# Reading a two-helix binder against a DAC domain, one replacement at a time

How does a small helical protein hold a surface that is greasy in some places and polar in others? That is the problem posed by this site on the DAC domain-containing protein from Gammaproteobacteria. Oily side chains need to be covered, while nearby loops expose backbone groups that need hydrogen-bonding partners. The binder is a minibinder that meets the site with two helices. Structures and outcomes alike are computed here, not measured as affinities.

Target sequence: MTPPERLRNLLLKVRDSLPNEEFCGVGVVVSRDIQLLPIASLCTDASLPAQQDLVEQIAECSLRSRSCHDGFQILSDKWQLIQRNQYFAPFPPADFRELIGSVNVGSRHMAARFGSLIESVVCTGLLSERDGVIVFEGGQPLD

Starting design: MSKKEKKKKREEQNEEIAEFVHGQMSIIIYLIQRTKDKKLKKKLRKLLRAFADFLDDFLEEVSQ

On the target, loop residues Leu37 to Cys43 and Tyr87 to Pro93 lie beside helical residues such as Phe96, Arg97, Ser107 and Met110. Each step tests a replacement in the binder against the running best, which at first is the starting design.

## 1. L48D

Leu48, on the binder's helix 2, rests against the target's Tyr87. Assume L48D were introduced. Is binding to the target predicted to drop?

Prediction: Yes, it is predicted to drop, and the running best is unchanged. The model no longer places this residue reliably, so no new contacts can be read. A likely reason is that a small charged side chain is a poor substitute for leucine's oily surface here.

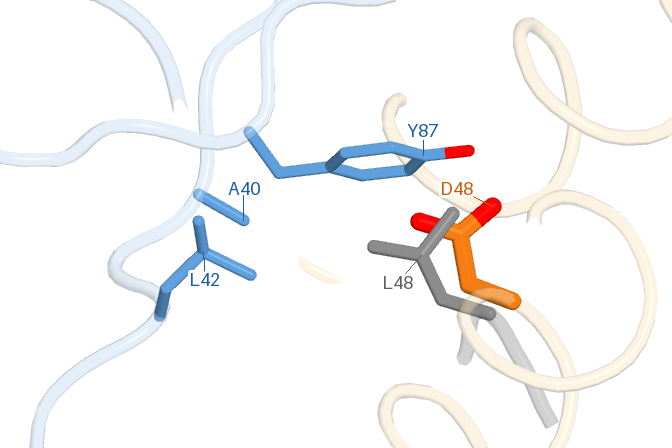
Close-up of L48D, with the old side chain in gray, the new one in orange and the target's Ala40, Leu42 and Tyr87 in blue. Each close-up shows one of several predicted models, with close polar atoms joined by dashes; the description keeps to bonds found in a majority of the models.

## 2. I29W

Ile29, on helix 1, nestles among the target's Pro38, Ile39, Ala40, Tyr87 and Ala89. Is the I29W variant a stronger or weaker binder than the running best?

Prediction: Weaker, by a wide margin, so Ile29 stays. The modelled position of Trp29 is too uncertain to interpret. Tryptophan is also oily but much larger, so crowding is a plausible cause.

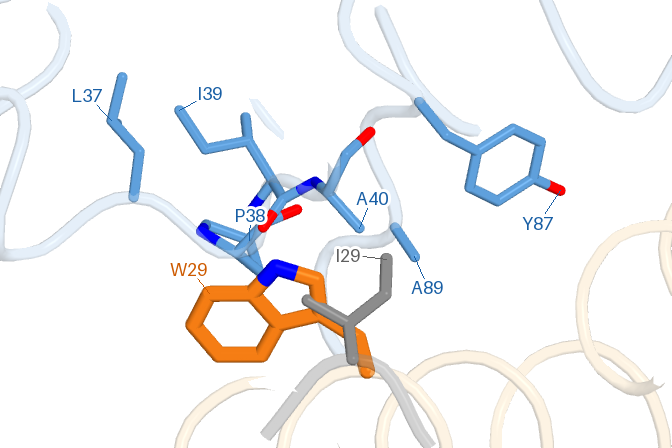
Close-up of I29W with the target's Leu37, Pro38, Ile39, Ala40, Tyr87 and Ala89.

## 3. G23K

Gly23, on helix 1, has no side chain and makes only slight contact with the target's Phe91 and Pro92. Describe the change in predicted affinity resulting from G23K.

Prediction: Predicted affinity rises, and Lys23 joins the running best. It now lies against the target's Phe91 and Pro92, although the binder's His22 loses its hydrogen bond to the backbone of Pro90. The gain probably reflects the added reach of lysine's long chain.

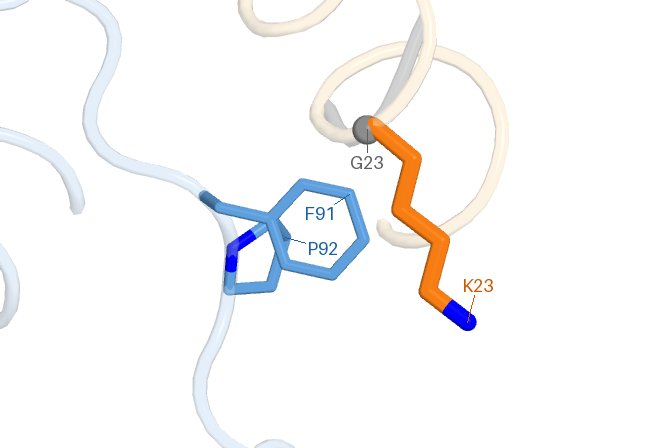
Close-up of G23K with the target's Phe91 and Pro92.

## 4. I32Q

Ile32, on helix 1, sits against the target's Ala40. Assume I32Q were introduced. Is binding predicted to drop?

Prediction: Yes, it is predicted to drop, and Ile32 is kept. Gln32 has little contact with Ala40. Elsewhere the binder's Glu19 gains a salt bridge with the target's Arg97, which evidently does not compensate. Swapping an oily side chain for a polar one beside alanine is the likely cost.

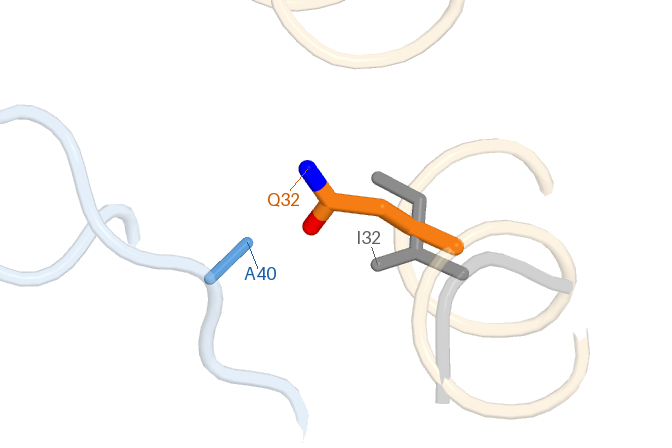
Close-up of I32Q with the target's Ala40.

## 5. Q33F

Gln33, on helix 1, uses its side chain to hydrogen-bond the backbone of the target's Leu37 and Ile39. Is the Q33F variant a stronger or weaker binder than the running best?

Prediction: Far weaker, so Gln33 stays. The model gives no dependable placement for Phe33. Phenylalanine's side chain cannot replace those hydrogen bonds, which probably accounts for much of the loss.

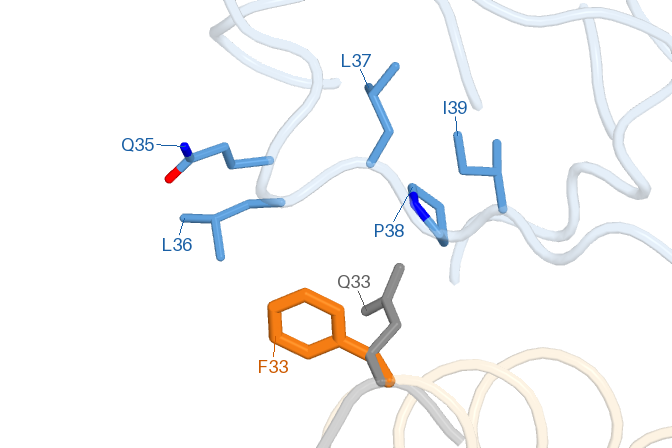
Close-up of Q33F with the target's Gln35, Leu36, Leu37, Pro38 and Ile39.

## 6. E11K with R45K

Two replacements arrive together. Glu11, on helix 1, has no steady contact with the target; Arg45, on helix 2, only grazes the target's Ser41 in the running best. Describe the change in predicted affinity resulting from E11K and R45K.

Prediction: Predicted affinity rises, and both lysines are carried forward. Lys45 hydrogen-bonds the backbone of the target's Ser41 and lies against Leu42, while Lys11 comes only marginally near Gly101. The visible new contacts are mostly at position 45, but the pair is never separated, so neither replacement can claim the credit.

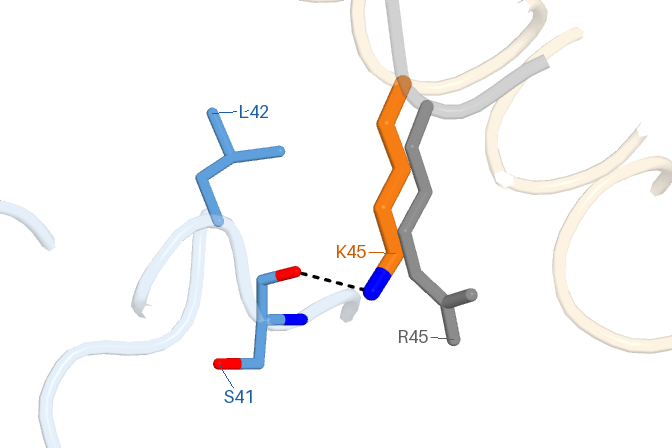
Close-up of R45K with the target's Ser41 and Leu42.

## 7. A52H

Ala52, on helix 2, touches the target's Tyr87. Assume A52H were introduced. Is binding predicted to drop?

Prediction: No, it is predicted to stay about level, and the running best keeps Ala52. His52 still contacts the target's Tyr87. With the same partner retained, the larger ring seems to be tolerated without adding much.

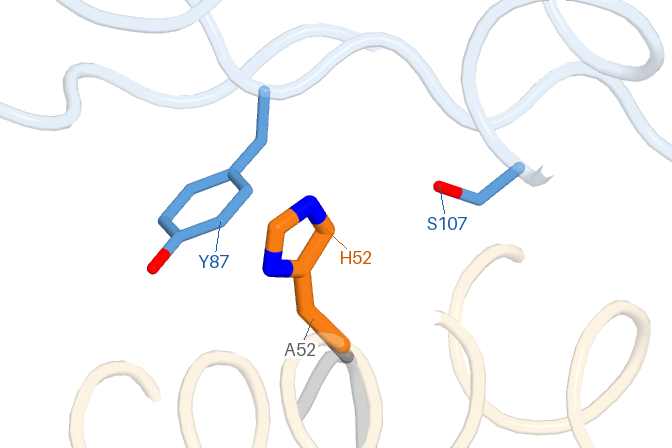
Close-up of A52H with the target's Tyr87 and Ser107.

## 8. S26I

Ser26, on helix 1, hydrogen-bonds the backbone of the target's Ala89 and Phe91 and also rests on Phe91. Is the S26I variant a stronger or weaker binder than the running best?

Prediction: Far weaker, so Ser26 remains. Ile26 touches the target's Ala89 and Phe91 but cannot hydrogen-bond through its side chain. Binder residues His22, Lys23 and Ile29 also lose some contacts. The lost polar partner is the likeliest reason.

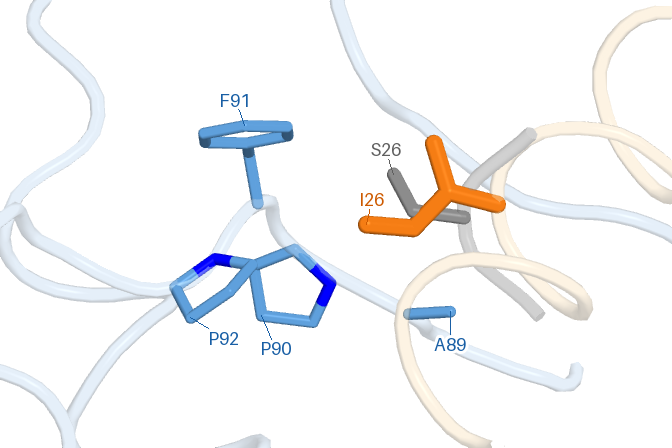
Close-up of S26I with the target's Ala89, Pro90, Phe91 and Pro92.

## 9. D56A

Asp56, on helix 2, hydrogen-bonds the target's Ser107. Describe the change in predicted affinity resulting from D56A.

Prediction: Predicted affinity falls, and Asp56 is retained. Ala56 hardly reaches Ser107, and binder residues Glu15 and Ser63 lose their contacts with the target's Arg97 and Asn104. Alanine has no polar side chain with which to keep the hydrogen bond, a probable source of the loss.

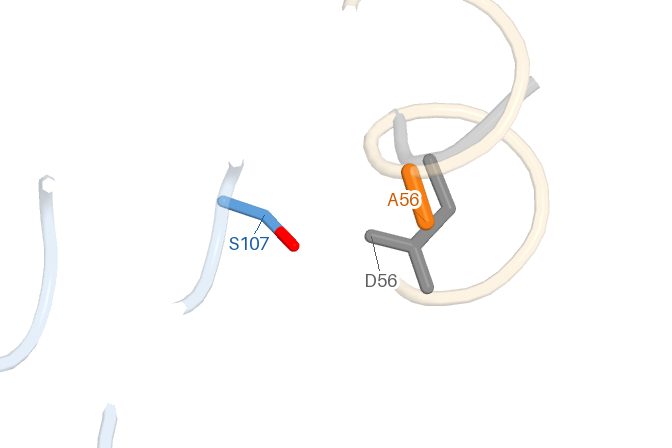
Close-up of D56A with the target's Ser107.

## 10. L59K

Leu59, on helix 2, covers the target's Gly106, Ser107 and Met110. Assume L59K were introduced. Is binding predicted to drop?

Prediction: Yes, and sharply, so Leu59 stays. Lys59 turns to the target's Asn104, Val105 and Gly106, with its positive charge close to that of Arg130. Repulsion between like charges, along with the lost oily contact, probably hurts.

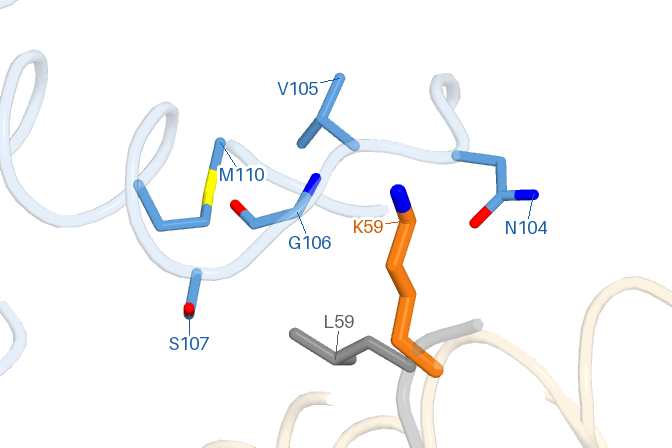
Close-up of L59K with the target's Asn104, Val105, Gly106, Ser107 and Met110.

## 11. S26R with S63N

This step also pairs two replacements. Ser26 makes the backbone hydrogen bonds to the target's Ala89 and Phe91; Ser63, near the end of helix 2, touches the target's Asn104. Is the variant carrying S26R and S63N a stronger or weaker binder than the running best?

Prediction: Far weaker, and neither replacement is kept. Arg26 lies on the target's Pro38 and Phe91 without the former hydrogen bonds. Asn63 bonds to Asn104 and to the backbone of Val105. Losing the bonds at position 26 may explain the fall, but the pair leaves the blame unresolved.

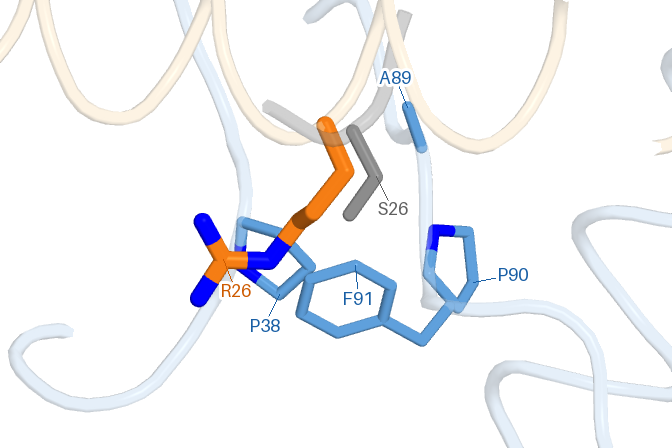
Close-up of S26R with the target's Pro38, Ala89, Pro90 and Phe91.

## 12. E15F

Glu15, on helix 1, lies against the target's Arg97. Describe the change in predicted affinity resulting from E15F.

Prediction: Predicted affinity rises, and Phe15 enters the running best. It spreads over the target's Phe96, Arg97, Ile100, Gly101, Ser102 and Val103, while the binder's Met25 loses contact with Tyr87. A large aromatic side chain plausibly suits this mostly oily patch better than a charged one.

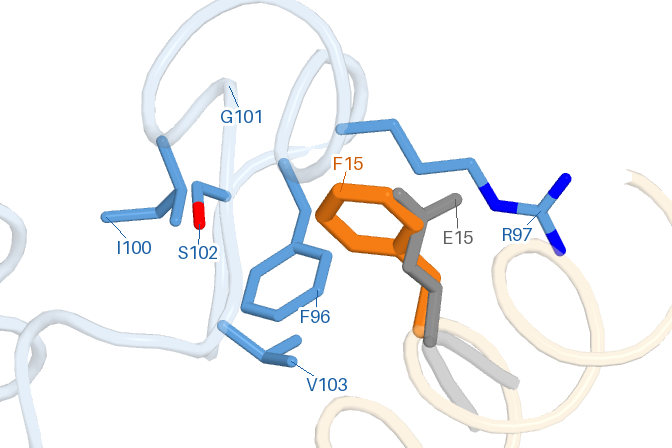
Close-up of E15F with the target's Phe96, Arg97, Ile100, Gly101, Ser102 and Val103.

## 13. S63Y

Ser63 sits against the target's Asn104. Assume S63Y were introduced. Is binding predicted to drop?

Prediction: Yes, by a large amount, so Ser63 stays. Tyr63 bonds to the target's Asn104 only through its own backbone. Elsewhere, binder residues Met25 and Arg49 gain contacts with the target's Tyr87 and Asp70. Tyrosine's bulk may be the trouble, but the contacts do not fully explain so large a fall.

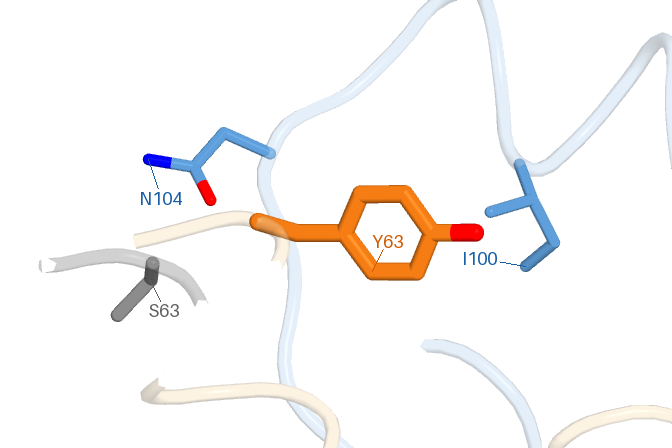
Close-up of S63Y with the target's Ile100 and Asn104.

## 14. L59I

Leu59 again covers the target's Gly106, Ser107 and Met110. Is the L59I variant a stronger or weaker binder than the running best?

Prediction: Neither; it is about on par, and Leu59 is kept. Ile59 still meets Gly106 and Ser107 but not Met110, while the binder's Ser63 gains a hydrogen bond to Asn104. The similar size and oiliness of the two side chains probably explain the small effect.

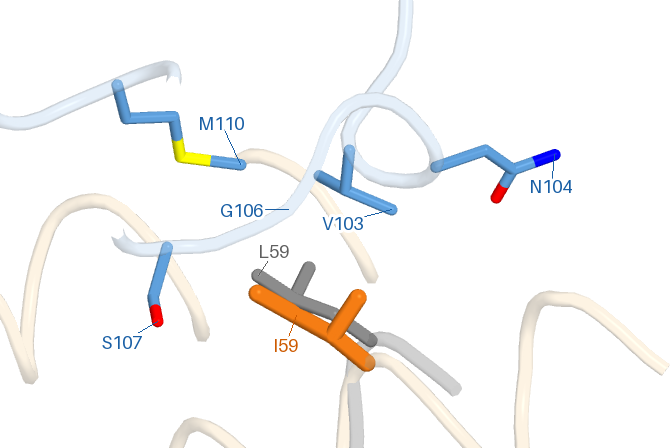
Close-up of L59I with the target's Val103, Asn104, Gly106, Ser107 and Met110.

## 15. M25E

Met25, on helix 1, touches the target's Ala89 in the running best. Describe the change in predicted affinity resulting from M25E.

Prediction: Predicted affinity rises, and Glu25 is carried forward. It hydrogen-bonds the target's Tyr87 and lies against it. In exchange, the binder's Glu16 loses a salt bridge with Arg97, and Ile29 loses contact with Ala40 and Tyr87. The new polar partnership with tyrosine is the likely benefit.

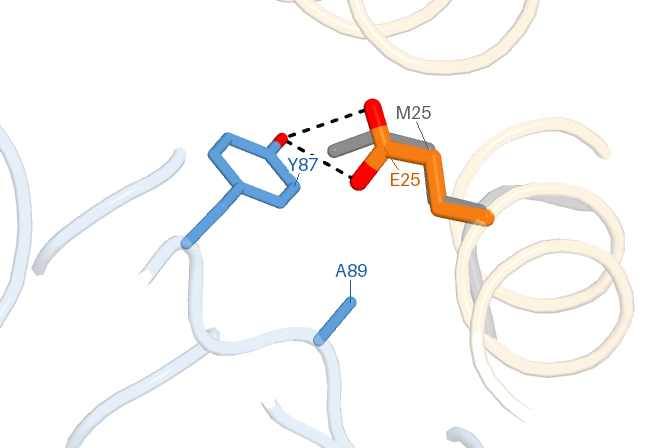
Close-up of M25E with the target's Tyr87 and Ala89.

## 16. L59R

In the running best, Leu59 covers the target's Val103, Gly106, Ser107 and Met110. Assume L59R were introduced. Is binding predicted to drop?

Prediction: Yes, and steeply, so Leu59 stays. Arg59 contacts the target's Asn104 and Gly106, close to the like charge of Arg130, and several helix 1 contacts shift or disappear. Charge repulsion and the loss of oily cover again offer a reasonable explanation.

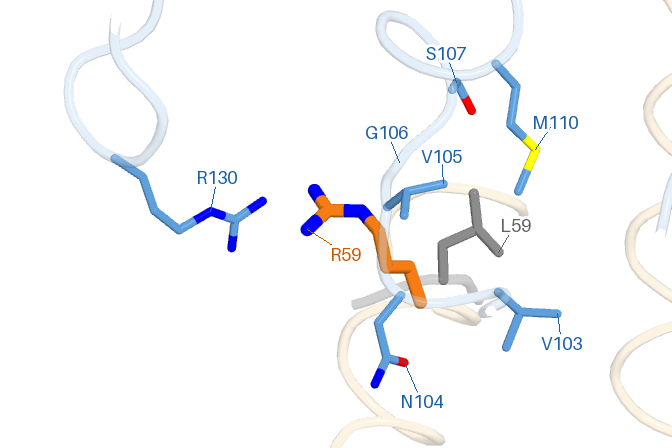
Close-up of L59R with the target's Val103, Asn104, Val105, Gly106, Ser107, Met110 and Arg130.

## What does this target want from a binder?

The overall best is the design reached with M25E. It combines E11K, E15F, G23K, M25E and R45K, and is predicted to bind far better than the starting design.

Final design: MSKKEKKKKRKEQNFEIAEFVHKQESIIIYLIQRTKDKKLKKKLKKLLRAFADFLDDFLEEVSQ

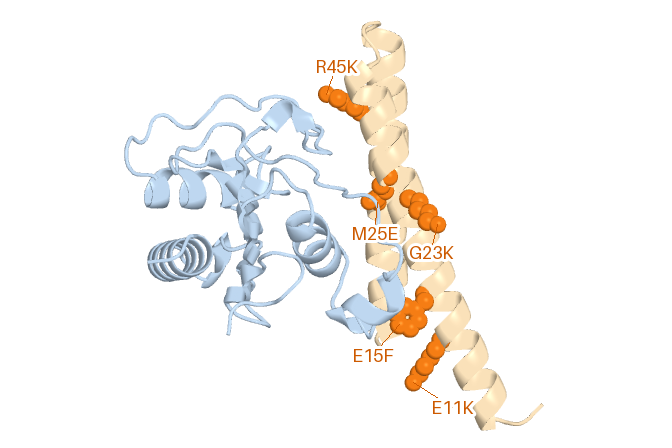
The whole final complex, with the target in pale blue, the binder in pale orange and the side chains that differ from the start as orange spheres.

The predictions favor matching each part of the site in kind. On helix 1, a broad aromatic at position 15 suits the target's Phe96 to Val103 stretch, a long side chain at 23 covers Phe91 and Pro92, and glutamate at 25 pairs with Tyr87. Isoleucine serves well at 29 and 32, where tryptophan and glutamine, respectively, fare worse. Ser26 and Gln33 are best kept for their hydrogen bonds to the loop backbone: S26I alone is costly, and S26R fails in company with S63N.

On helix 2, the predictions favor leucine at 48, aspartate at 56 to bond Ser107, and an uncharged oily side chain at 59, where leucine and isoleucine are nearly equal but lysine and arginine do badly near Arg130. Position 52 accepts alanine or histidine. Position 63 disfavors tyrosine, while asparagine there remains untested by itself. Lysines at 11 and 45 help as a pair, with their separate shares unknown.

The main things to avoid are giving up hydrogen bonds to the loops, placing positive charge near Arg130, and assuming that a bigger side chain always covers more.